Designing a minibinder against TsaE

The starting design is a 63-residue minibinder that lays one of its strands alongside a strand of its target, the tRNA threonylcarbamoyladenosine biosynthesis protein TsaE from Aerococcaceae. All structures and outcomes here are computed predictions, and none has been measured.

Target sequence: MSYKITHSAEETKQIAAELAQLIEPGKVISLKGNLGSGKTTFSQGFAKALGIKRAVKSPTYTIVKHYPLGEQGKLFNHIDAYRLEEGGAESIDLESFINDDTITLIEWAEFVIDYMPETYLEIELEAVDNDERKIQVRTVGQSDDYDQLRKEWTQNWKGL

Starting binder: SPFVRFRFDGVILYVLRSDVPLKVSDEELNRRFDAFAAANRGKGLAPDEMVDAFIEYLKELQR

Co-folded model of the target and the binder:
Amino acid sequence: MSYKITHSAEETKQIAAELAQLIEPGKVISLKGNLGSGKTTFSQGFAKALGIKRAVKSPTYTIVKHYPLGEQGKLFNHIDAYRLEEGGAESIDLESFINDDTITLIEWAEFVIDYMPETYLEIELEAVDNDERKIQVRTVGQSDDYDQLRKEWTQNWKGL
Amino acid sequence: SPFVRFRFDGVILYVLRSDVPLKVSDEELNRRFDAFAAANRGKGLAPDEMVDAFIEYLKELQR
């Protein structure tokens, strides 16, 4: 398994932007990590590289955001399942948001794990020091497309 | 649906109905959101910030 150590928020955004430049519609990304692990920073870099012009925030109430991408009919779904820990996960109907025209980034996917698609990328962020973050990624399920995306994204990363 | 949906700046935002402290139709709720967003347009809020501000505003009205 490959990992990357980043040394600033800007570097974390750059790594996220590289993934956004490689990803195609239809893909689902789970972004996991504790509070302070850099998930919001990663999400901001990812969304900006997709062309989303407004800052991505850590909302209090919003669970799902649909952003139009520049290409007709393509959407970026940003899902934050944090508020679903105590229930309501079955009501989100994740499959209604995910299709071949969407790129989906899900934070706190552990709270909706039973409703995740069979295949996706799982990115784990971990705070190592004040400004240092460790980024790891794996393919969940079996998918040549996700494996290729992961290998292209991580081709210069360190091995374990 | 357990969600209320709002639209701002071309973004569609979904919030749990249980987090909205106003018991009105979705149409009325969206009419009120649109009025709130128009009144606060100059603040430069991101779509999710606007929705958060609206819900906090509704909570203040219920106090």

In the binder's second strand, I12 and Y14 form backbone hydrogen bonds with target H66, V64 and I63. The binder's second helix covers target Y61 and makes salt bridges to target K57 and K65, while F3, in its first strand, rests on target I63 and I92. Every substitution is in the binder, and each mutant is compared with the current lead, the best design so far.

Carrying Y14->T, the binder is predicted to attach more firmly. The tyrosine lies against target V64, H66 and F97. Threonine keeps the backbone pairing, but its side chain touches only V64. Meanwhile binder F3 gains contact with target L84, G88 and S91, though a few contacts lapse elsewhere. A small, strand-favoring residue may let the binder settle better. This mutant becomes the current lead.

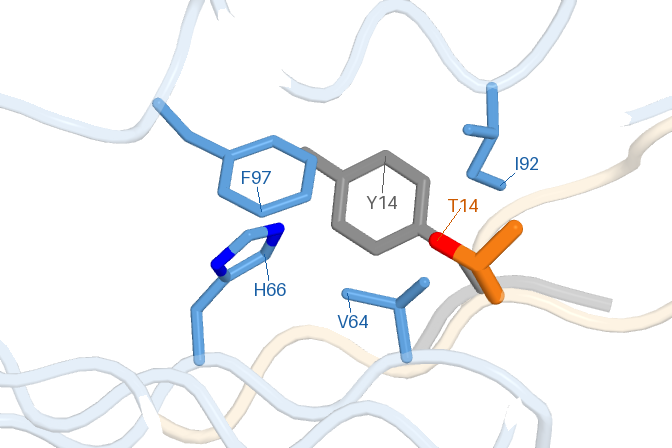
Y14->T, with the old side chain gray, the new one orange, and target V64, H66, I92 and F97 blue. Here and below, any dashes link polar atoms that lie close in one sampled model; the text counts only contacts that most of the models share.

I12->V makes predicted binding about the same. Both residues pair with the backbone of target H66 and lean on that residue, so isoleucine's extra carbon seems dispensable. The lead keeps I12.

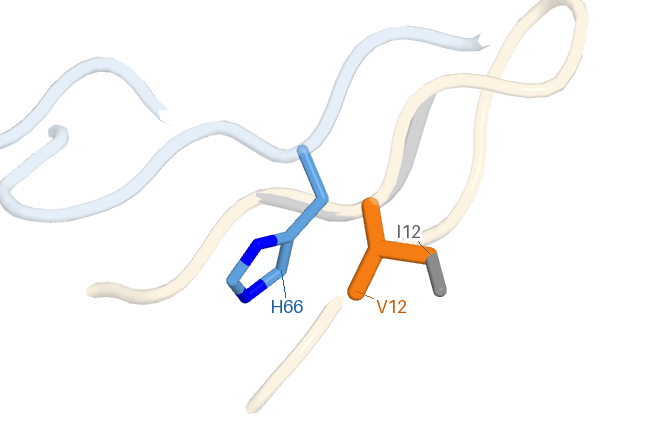
I12->V beside target H66.

Should A38->E be adopted, the target is expected to be held about as tightly. Neither residue, in the binder's first helix, has a steady target contact. Binder A46 and D48 gain contacts with target K57 to no evident benefit, and the lead is unchanged.

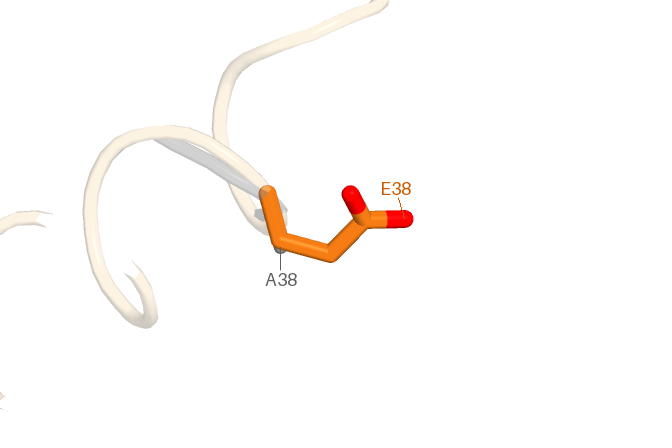
A38->E, with no target residue close enough to draw.

In the presence of F3->W, modelled binding appears diminished. Phenylalanine nestles among target I63, L84, G88, S91 and I92. Tryptophan gains hydrogen bonding to S91 but loses I63, L84 and G88, suggesting that its larger ring fits this mostly nonpolar patch poorly. F3 stays.

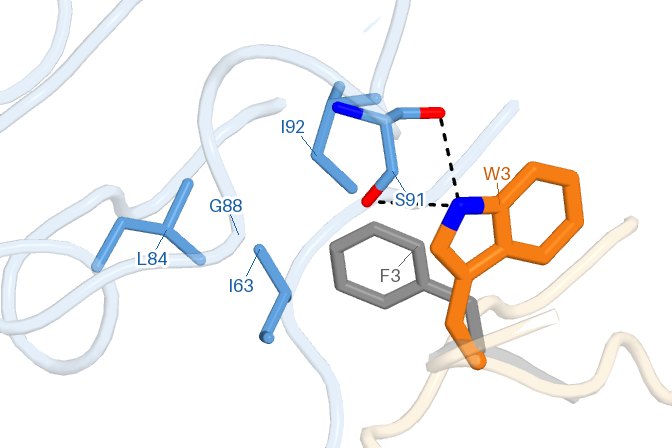
F3->W among target I63, L84, G88, S91 and I92.

The model says F3->H/L16->V greatly weakens the interface. Histidine also hydrogen-bonds to target S91 while giving up I63, L84 and G88. Valine, in the second strand, retains leucine's contact with target I63. Lost nonpolar packing at position 3 is a plausible cause, but neither substitution is isolated, and both are dropped.

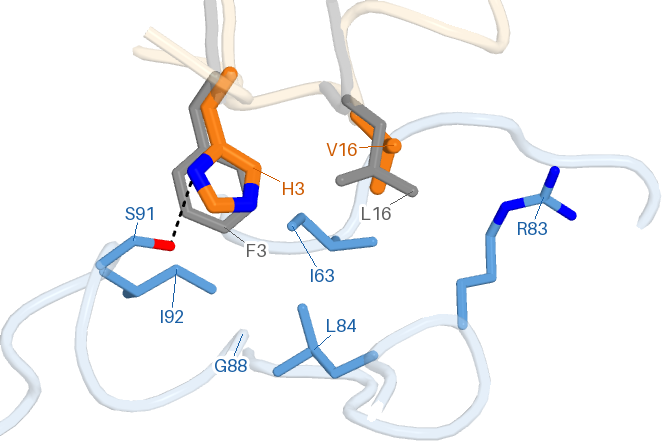
F3->H/L16->V with target I63, R83, L84, G88, S91 and I92.

Following G10->Q/V11->L, the binder is predicted to bind far less tightly. In the lead, loop residue G10 grazes target H66 and P68, and V11 rests on target Y67. The mutant cannot be placed reliably, so its contacts are unknown. The turn may need glycine's flexibility, or the strand may prefer valine's shape. Neither substitution is kept.

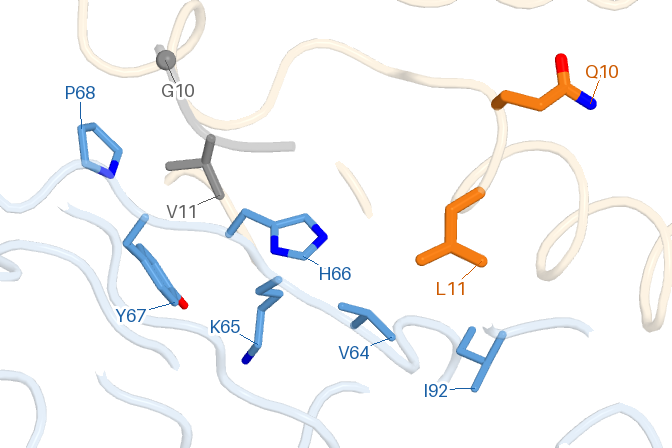
G10->Q/V11->L laid onto the lead's pose, with target V64, K65, H66, Y67, P68 and I92.

Carrying L13->F, the binder is expected to attach much less firmly. Both side chains reach from the second strand to target T62 and K65, and only the contact of binder A46 with target R54 disappears. That hardly explains so large a drop, though the ring may be too bulky here. L13 stays.

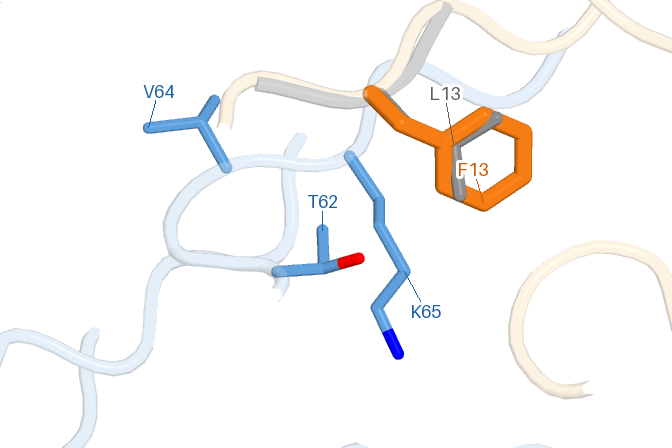
L13->F beside target T62, V64 and K65.

I12->L makes little difference to computed binding. Leucine preserves both the backbone pairing and the packing with target H66, so this position seems to accept several aliphatic shapes. The current lead stands.

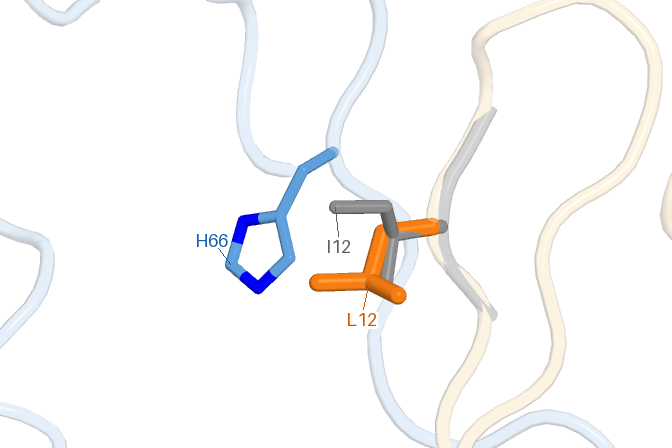
I12->L beside target H66.

Should D9->E be adopted, the predicted hold on the target stays about the same. In the current lead, loop residue D9 has no lasting partner, whereas the longer glutamate forms a salt bridge with target R54. Competition from water may leave that bridge worth little. D9 is retained.

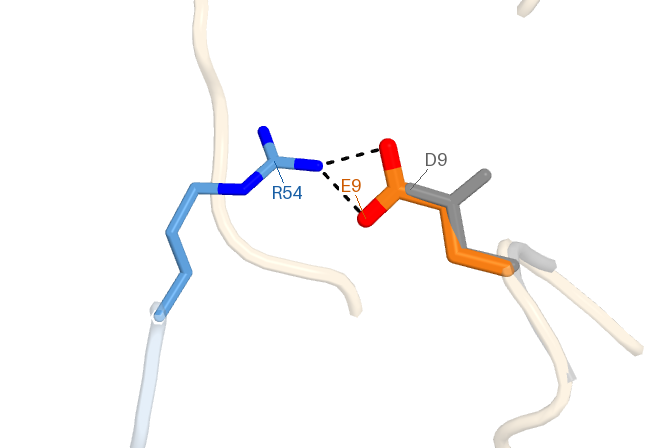
D9->E near target R54.

In the presence of I12->E/T14->W, predicted binding appears diminished. The backbone pairing survives, but glutamate no longer packs against target H66. Tryptophan reaches target H66 and F97, as the original tyrosine does, while binder F3 loses target L84 and G88. A large ring at position 14 may hinder the seating of F3, although either substitution could be responsible. Both are set aside.

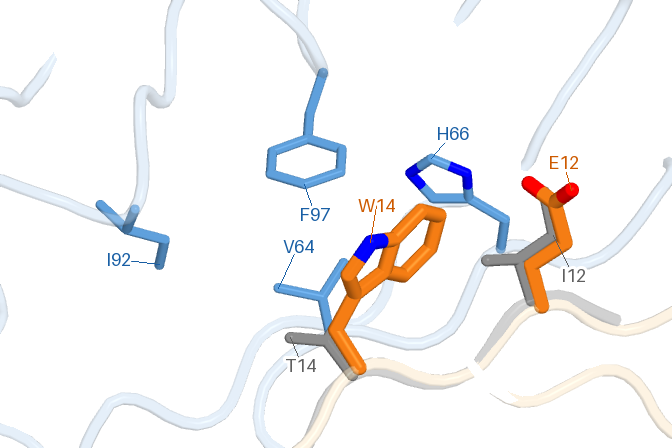
I12->E/T14->W with target V64, H66, I92 and F97.

The model says I12->T severely weakens the interface. Isoleucine pairs with and lies against target H66, but the mutant has no dependable pose to compare. Threonine is close in shape to the tolerated valine, which points to its polar hydroxyl as the likely problem. I12 stays.

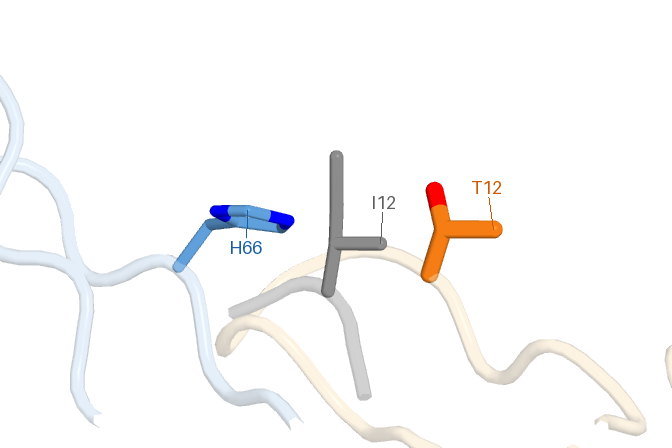
I12->T laid onto the lead's pose, beside target H66.

Following F8->H/V11->I, the binder is expected to bind less tightly. Position 8, in the first strand, has no steady target contact either way, and isoleucine touches target Y67 as valine does. The contacts leave the loss unexplained, and the lead is unchanged.

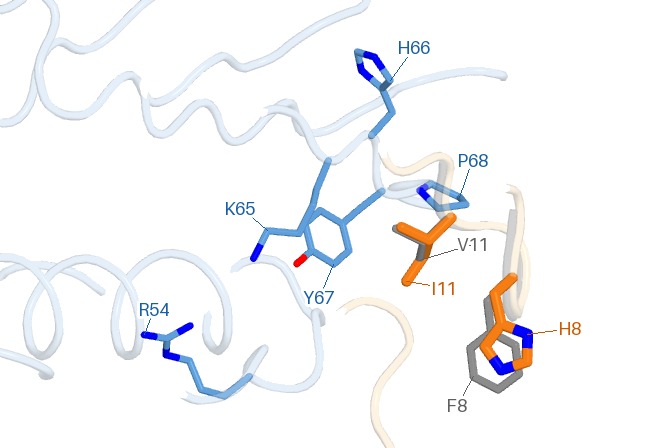
F8->H/V11->I with target R54, K65, H66, Y67 and P68.

Carrying A38->E/G42->A, the binder is predicted to attach more firmly. Both positions lie in the first helix, without steady target contact before or after. Elsewhere, binder L16 gains target R83, binder D48 trades target P59 for K57, and binder D52 loses a hydrogen bond to the backbone of target T60. Since A38->E alone is neutral, the gain probably comes from G42->A or from the combination, perhaps because alanine steadies a helix better than glycine. This mutant becomes the current lead.

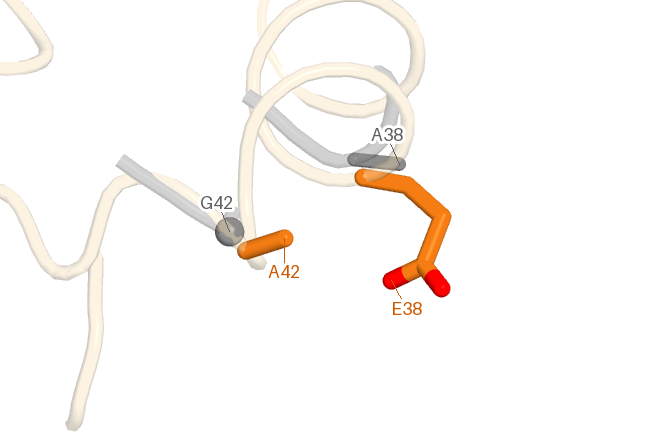
A38->E/G42->A, with no target residue close enough to draw.

I12->E makes predicted binding weaker. Glutamate keeps the pairing and packing with target H66, but binder L16, D48 and E49 lose contacts with target R83, K57 and R54, respectively. Taken with the threonine result, this suggests that position 12 prefers a nonpolar side chain. I12 stays.

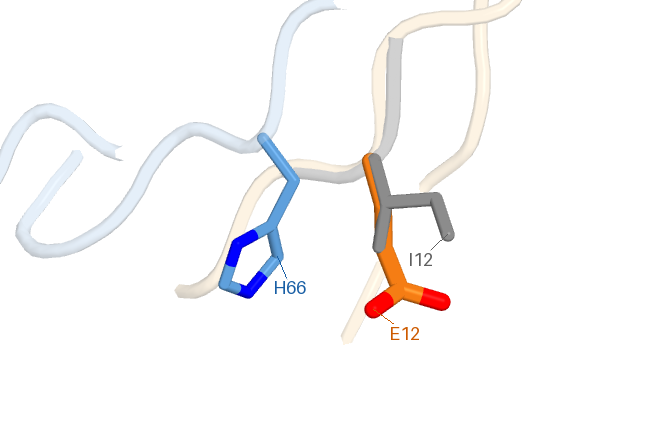
I12->E beside target H66.

Should F3->N/V15->M be adopted, the target is expected to be held more weakly. Asparagine exchanges all of phenylalanine's packing for a hydrogen bond to the backbone of target S91. Methionine, in the second strand, keeps valine's contact with target Y61 but loses T62. Either loss could matter, and neither substitution is kept.

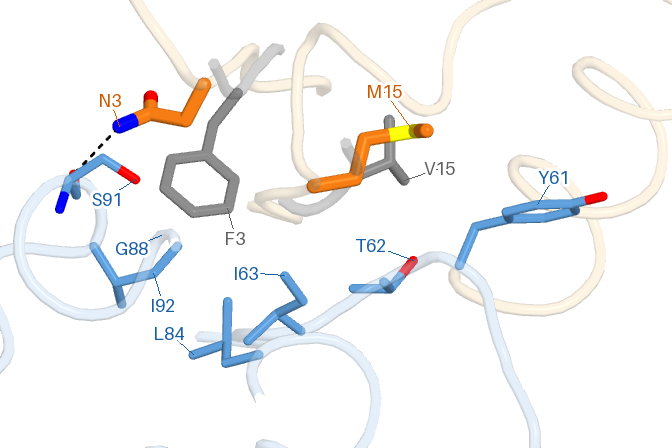
F3->N/V15->M with target Y61, T62, I63, L84, G88, S91 and I92.

In the presence of V15->T/L16->I, modelled binding appears essentially unaffected. Threonine still meets target Y61 and T62, and isoleucine still meets target I63 and R83, probably because each matches the size of the residue it replaces. The current lead stands.

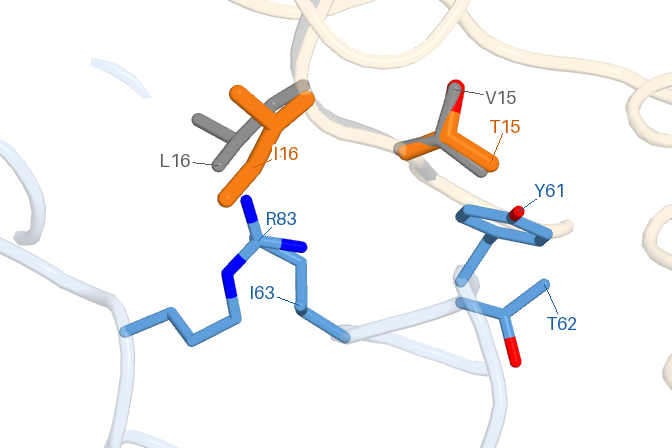
V15->T/L16->I with target Y61, T62, I63 and R83.

The best design overall carries Y14->T/A38->E/G42->A. It has a confidently modelled interface and is predicted to bind far better than the starting design.

Final binder: SPFVRFRFDGVILTVLRSDVPLKVSDEELNRRFDAFAEANRAKGLAPDEMVDAFIEYLKELQR

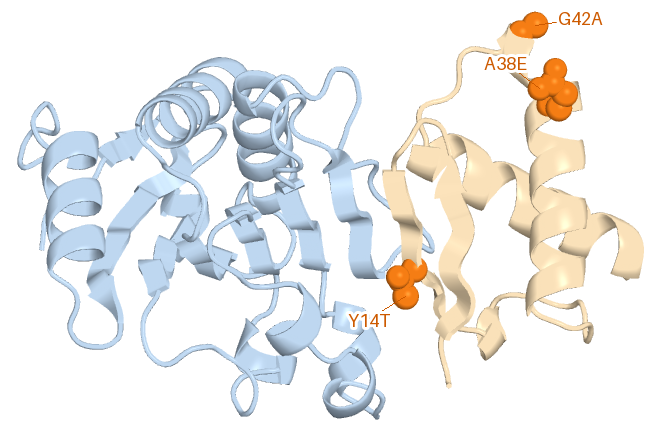
The final complex, with the target pale blue, the binder pale orange, and side chains that differ from the start as orange spheres.

For this target, the predictions favor a binder strand paired with the backbone of target I63, V64 and H66. Along that strand they favor an aliphatic residue at 12, leucine at 13, compact threonine at 14, valine or threonine at 15, and leucine or isoleucine at 16. Phenylalanine at binder position 3 suits the patch around target L84 and I92. The best model also keeps acidic binder residues D19, D48, E49 and D52 against target R83, K65, R54 and K57, and covers target Y61 with its second helix, though no mutant tests these binder positions. Away from the interface, it has alanine at 42 together with glutamate at 38.

The predictions argue against polar residues at binder position 12, aromatic rings at 13 or 14, and trading the packing of F3 for a hydrogen bond. They also favor leaving binder F8, G10 and V11 as they are, although that evidence comes only from paired substitutions.